Side-chain replacements in an antibody against a STAS domain protein

The target was a STAS domain-containing protein from Actinomycetes: MGLAGARGVVRLVNTSGRGVLCLAGDVTEQVVAEFHTDHGREPHPVDAVDAGSVTAPSPAALDLVLDHLDAAARQGRVITVRRSPAVVRLLATARRT

The starting antibody Fv, with its heavy (H:) and light (L:) chains each numbered sequentially, was: VH: QVQLVQSGAEVKKPGSSVKVSCKASGGDFDVSVISWVRQAPGQGLEYLGWILVLRGTTKYNEKFKGRVTITADKSTSTAYMELSSLRSEDTAVYYCARESLLEDPNGDTDYYWGQGTMVTVSS VL: DVVMTQSPLSLPVTLGQPASISCRSSQSLLYSDGDQYLYWFQQRPGQSPRRLIYKGSNRDSGVPDRFSGSGSGTDFTLKISRVEAEDVGVYYCMQTAQTPYTFGQGTKLEIK

All structures and binding effects here are model predictions, and experiments might show something different.

The first variant combined H:D28I, H:D30F and H:W50F and was predicted to improve binding. Both aspartates had only grazed R95 of the target (whose residues carry no prefix). In their place, H:I28 packed against L91 and A92, and H:F30 against L91 and R95, so nonpolar side chains plausibly suited this helical surface better than carboxylates. The smaller ring of H:F50 kept V78 but gave up A73 and G76. All three replacements entered the baseline, the best design so far.

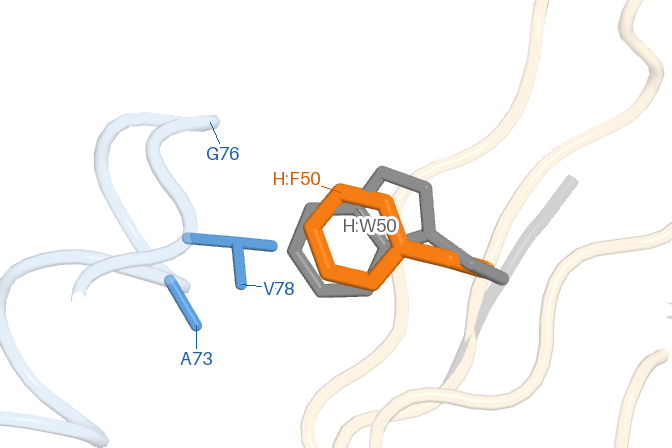
H:W50F is shown near A73, G76 and V78, with the old side chain gray, the new one orange and target residues blue. The close-ups each come from a single predicted structure, whose polar contacts are dashed; the discussion ignores those that don't recur across predictions.

Next, L:A97V and L:T99N in CDR-L3 were together predicted to be beneficial. L:T99 had rested on G76, whereas the amide of L:N99 hydrogen-bonded to its backbone, which glycine leaves accessible. L:V97 made no lasting target contact, and elsewhere L:D33 gained a salt bridge to R77. The new polar contacts may explain the gain, and both replacements were carried forward.

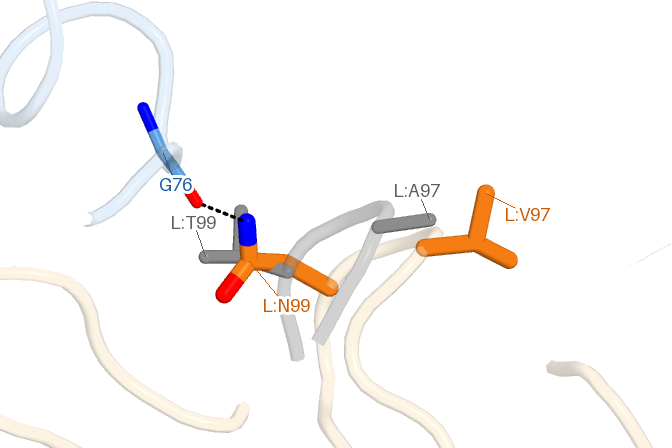
L:T99N and L:A97V are shown with target G76.

The combination of H:F29D, H:L54M and H:E103W was predicted to impair binding severely. H:M54 still lay against L66, and H:W103 preserved the glutamate's hydrogen bonds to T80 and the V81 backbone. However, H:T109 left T80, H:I28 left L91, and L:N99 lost its bond to G76. The bulky indole may have shifted the fit. Alternatively, H:F29, which had no stable target contact, may have supported CDR-H1 from within, a role that aspartate would fill poorly. The baseline was retained.

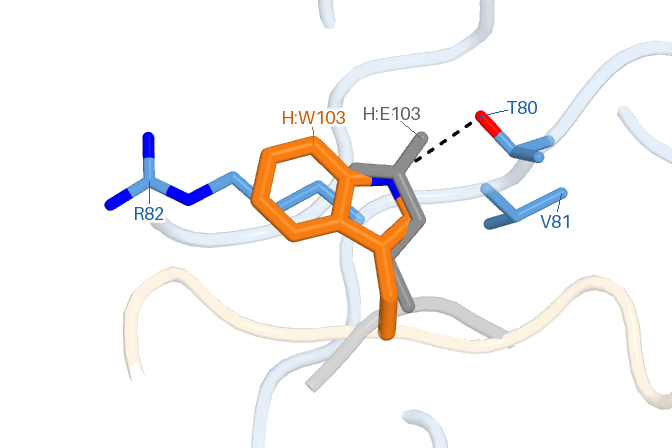
H:E103W is shown with target T80, V81 and R82.

A variant carrying H:V31W, H:L101T and H:L102Y was predicted to be strongly deleterious. H:V31 had touched only L91, while the tryptophan also reached L62, V65, L66, L69 and V81. Yet H:I28, H:F30 and the new H:Y102 all lacked the earlier packing on L91. H:T101 kept the backbone hydrogen bond to V81. One reading is that the large ring gained its contacts by crowding out its neighbors, although the CDR-H3 replacements could share the blame. None was kept.

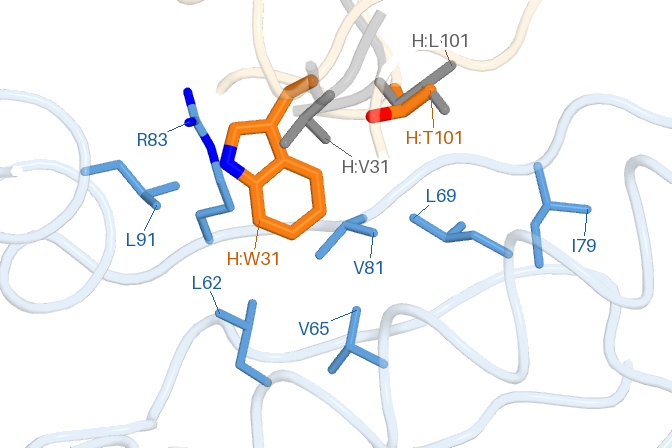
H:V31W and H:L101T are shown with target L62, V65, L69, V81 and L91.

With H:T57V, H:L102F and H:D104N, the predicted effect was neutral. Valine preserved the packing of H:T57 on A73 and R74 but had no hydroxyl to bond with D70. H:F102 extended beyond R83 and L91 to V65, L66, V81 and V87, while H:V31 lost L91. H:N104, like the aspartate, only brushed R83. Broader hydrophobic contact brought no net advantage in this combination, and the baseline stood.

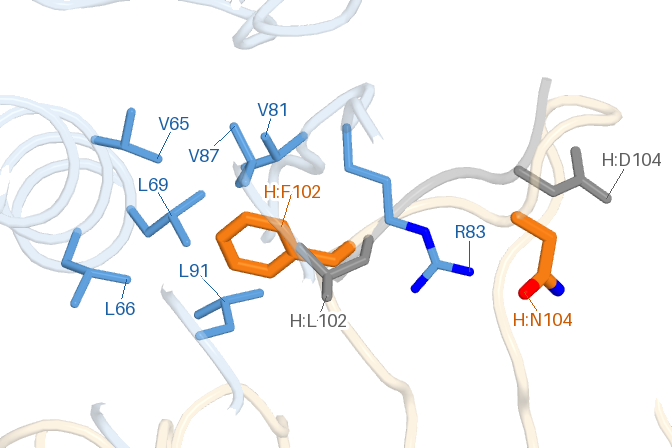
H:L102F and H:D104N are shown with target V65, L66, V81, R83, V87 and L91.

The replacements H:F50W, H:D104N and L:D35E were predicted to improve binding. Tryptophan covered A73 as well as the G76 and V78 that phenylalanine touched in the baseline; such small residues leave room for a broad, flat ring. H:N104 now hydrogen-bonded to R83, and the longer L:E35 formed a salt bridge with R18, which aspartate had scarcely reached. H:R55 also gained a salt bridge to D70. This variant became the baseline.

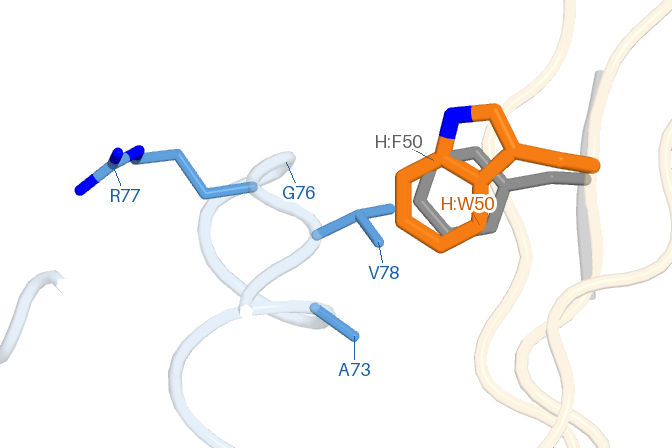
H:F50W is shown with target A73, G76, R77 and V78.

Introducing H:F30V, H:R55H and L:D33W was predicted to leave binding about the same. H:V30 no longer reached L91, and H:H55 lay against D70 without arginine's salt bridges to D67 and D70. L:W33 packed on G17, R18 and D47, giving up the salt bridge to R77 but also removing a negative charge from beside D47. Relief of that repulsion may have offset the losses. The variant was not adopted.

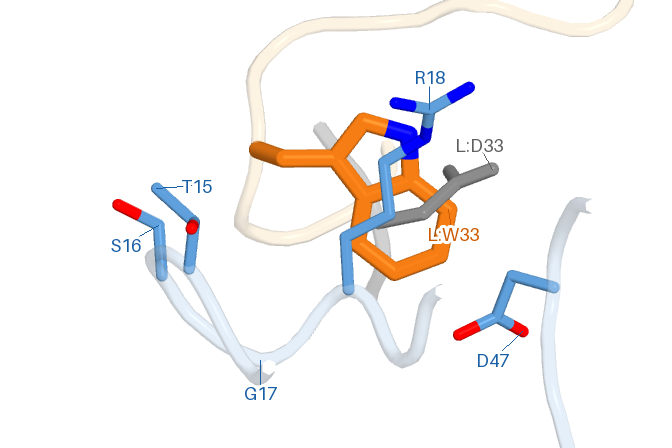
L:D33W is shown near target G17, R18 and D47, with the old binder superimposed on the new pose.

The set H:F30S, L:S32N and L:D60S was predicted to be neutral. Both residues at L:32 merely skirted G17, and neither at L:60 engaged the target. The informative change was H:S30, which gave up the packing on L91 at no evident cost, suggesting that the phenyl ring was dispensable. The baseline stayed in place.

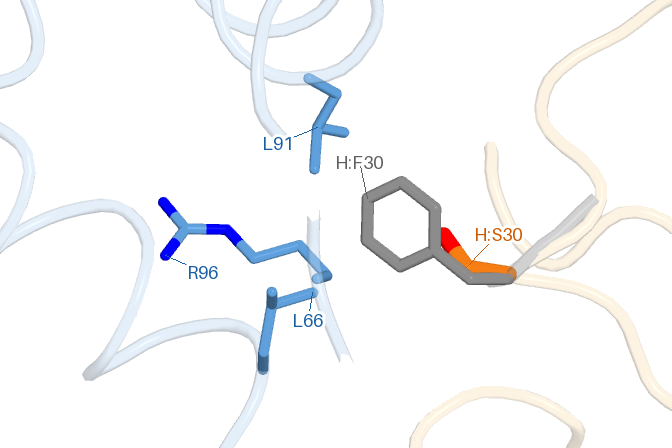
H:F30S is shown with target L66, L91 and R96.

Together, H:I28F, H:V33M and H:R55N were predicted to impair binding. H:F28 spread from L91 onto V88, A92 and R95, H:M33 remained on V78, and H:N55 exchanged the salt bridges for a hydrogen bond to D70. Meanwhile H:L52 lost L69 and H:L101 lost T80. Because those salt bridges had been given up before without penalty, extra bulk at H:28 or H:33 was the likelier cause, though neither was tested alone. The variant was set aside.

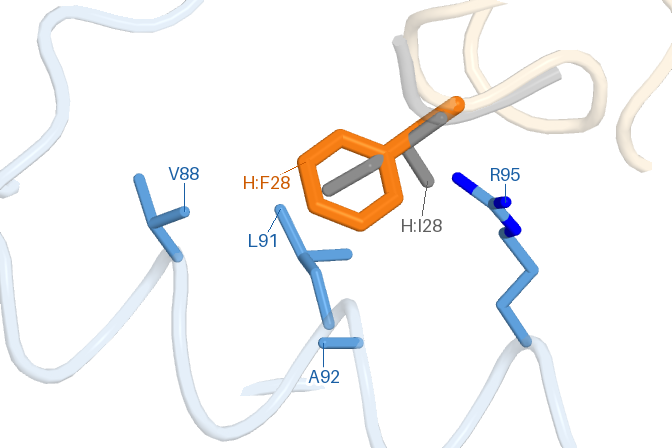
H:I28F is shown with target V88, L91, A92 and R95.

Little change in binding was predicted for H:L54N, H:L101M and L:Y37L. H:N54 stayed on L66 and added hydrogen bonds to D70 and R95, while H:T57 lost its own to D70. The flexible H:M101 left T80 but retained V78 and the backbone bond to V81. L:L37 could not hydrogen-bond to R77 as tyrosine had, but L:Y31 took up that role. These exchanges appeared to balance, and the baseline was kept.

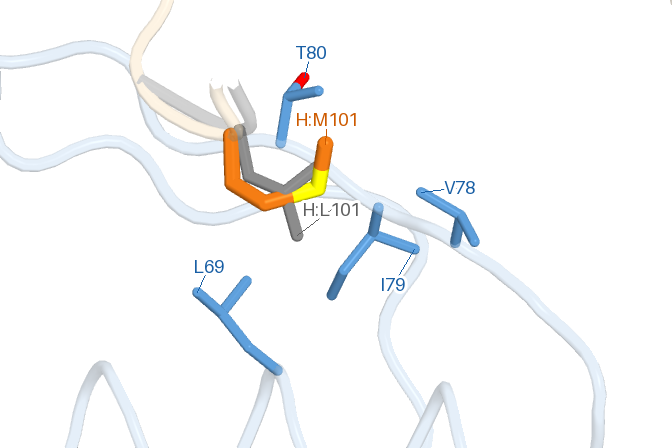
H:L101M is shown with target L69, V78, I79 and T80.

The variant with H:V31I, H:R55G and L:E35D was predicted to be neutral. Isoleucine added L66 and L69 to the L91 contact that valine had made. H:G55 offered D70 only a backbone hydrogen bond, and the shorter L:D35 fell out of reach of R18. Either the added packing compensated for the missing salt bridges, or they were worth little, as is common for ion pairs exposed to water. Nothing was carried forward.

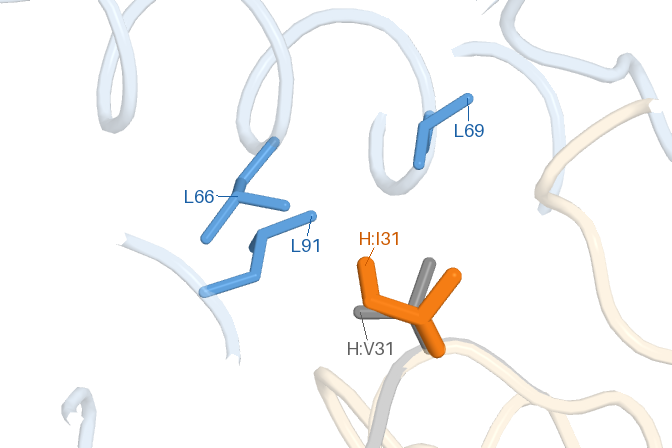
H:V31I is shown with target L66, L69 and L91.

Adding H:P105D, L:Y31E and L:D33E left predicted binding essentially unchanged. Neither H:D105 nor L:E31 held a target contact, and L:E33 lay against T15 and R18, away from D47. R77 thus lost its packing with L:Y31 and its salt bridge with L:D33, as well as its hydrogen bond from L:Y37. This cluster seemed to contribute little on balance. The baseline remained.

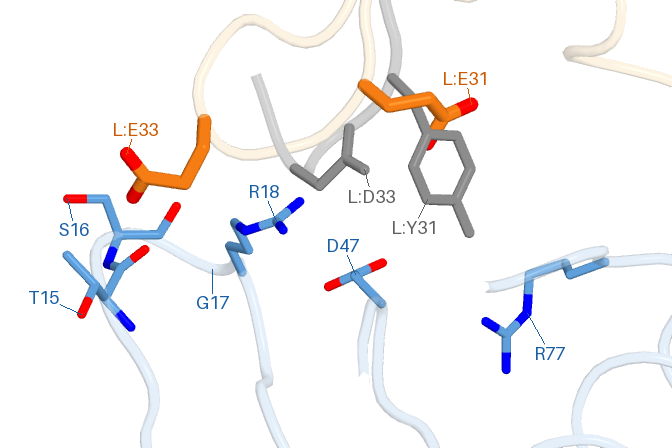
L:D33E and L:Y31E are shown with target T15, R18, D47 and R77.

For H:F30S, H:N104D and L:Q98E, the prediction was neutral. Serine again fell short of L91, and L:E98, like the glutamine, had no steady partner on the target. H:D104 lost the hydrogen bond to R83 despite its complementary charge, but the backbones of H:L102 and H:E103 bonded to R83 instead, perhaps making up the difference. These replacements were not retained.

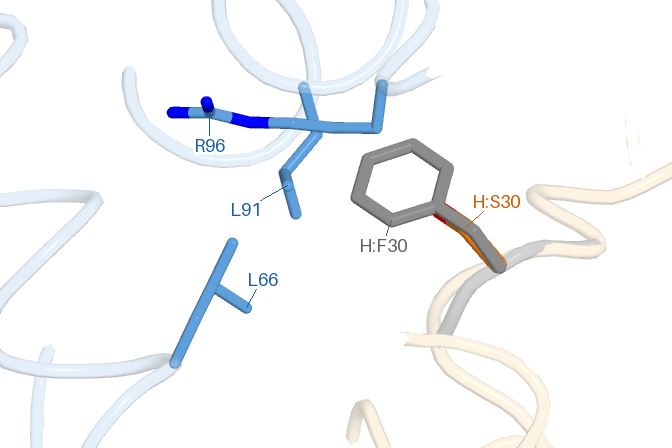
H:F30S is shown beside target L66, L91 and R96.

Combining H:L101F, H:N104D and L:Y31T was predicted to be deleterious. H:F101 kept the backbone bond to V81, but its side chain moved from V78 and T80 to L66, L69 and V81. H:L52 lost L69 and A73, H:I28 lost L91, and L:T31 touched D47 instead of R77. Since other variants had tolerated H:N104D and the loss of L:Y31, the phenyl ring probably disturbed the neighboring packing. The baseline was unchanged.

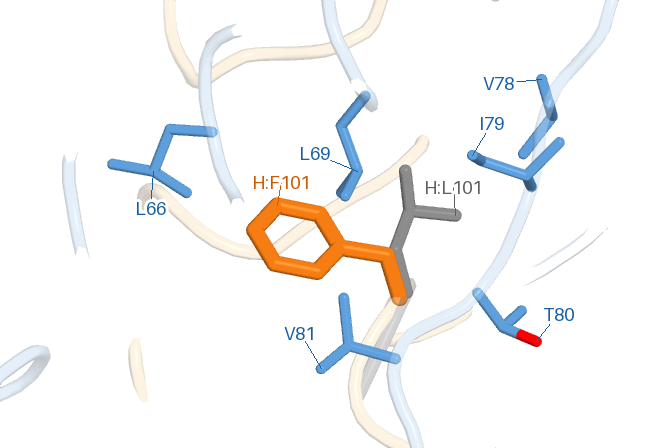
H:L101F is shown with target L66, L69, V78, T80 and V81.

A variant bearing H:V31I, H:N104D and L:E35D was predicted neither to improve nor to impair binding, and was not adopted. H:I31 added L69 to its contact with L91, while the aspartates gave up the hydrogen bond to R83 and the salt bridge to R18. This suggested that H:W50 had mattered more than the H:N104 and L:E35 introduced with it, although the isoleucine could have masked a loss.

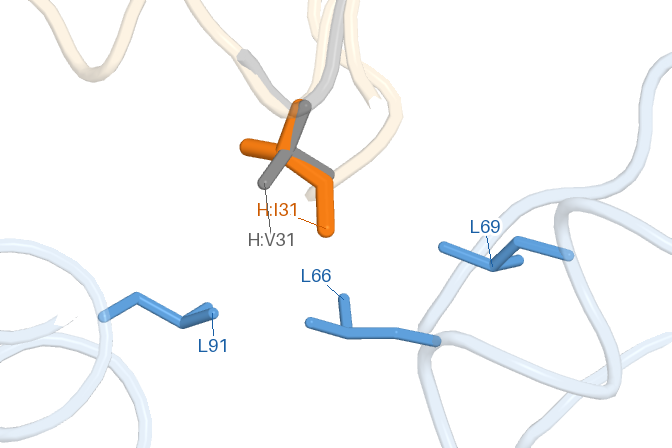
H:V31I is shown beside target L66, L69 and L91.

The best design overall was the sixth variant, which was predicted to bind far better than the start. It differed by H:D28I, H:D30F, H:D104N, L:D35E, L:A97V and L:T99N, and its sequence was: VH: QVQLVQSGAEVKKPGSSVKVSCKASGGIFFVSVISWVRQAPGQGLEYLGWILVLRGTTKYNEKFKGRVTITADKSTSTAYMELSSLRSEDTAVYYCARESLLENPNGDTDYYWGQGTMVTVSS VL: DVVMTQSPLSLPVTLGQPASISCRSSQSLLYSDGEQYLYWFQQRPGQSPRRLIYKGSNRDSGVPDRFSGSGSGTDFTLKISRVEAEDVGVYYCMQTVQNPYTFGQGTKLEIK

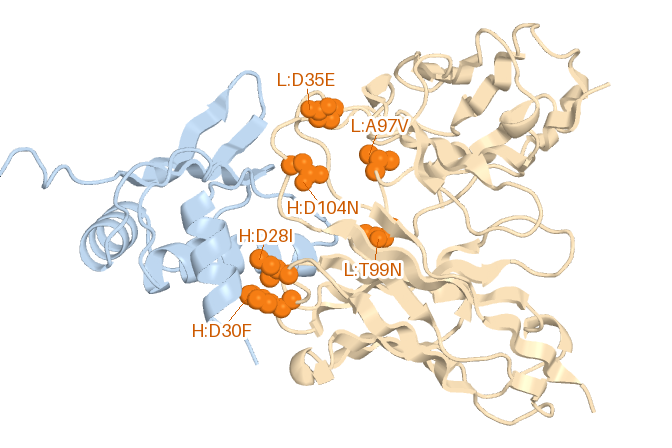
The final complex is shown with the target pale blue, the binder pale orange and the side chains that differ from the start as orange spheres.

Taken together, the predictions favored medium-sized nonpolar side chains around L91, supplied by H:I28, H:V31 and H:L102, and a tryptophan at H:50 over A73, G76 and V78, accompanied by H:V33 and H:L52. Along T80 and V81, they favored leucine or methionine at H:101 and the existing glutamate at H:103, both positions pairing with the target backbone. They also favored an amide at L:99 facing the backbone of G76. The ring at H:30 and the polar contacts of H:55, H:104, L:33, L:35 and L:37 appeared more negotiable.

The predictions disfavored combinations that placed aromatic residues at H:28, H:31, H:101 or H:103. Because no replacement was tested alone, their companions, notably H:F29D, H:V33M, H:L101T and H:L102Y, also warrant caution. In each of those variants a larger side chain made new contacts while other residues lost theirs, so the modelled interface favored side chains that left their neighbors' packing intact.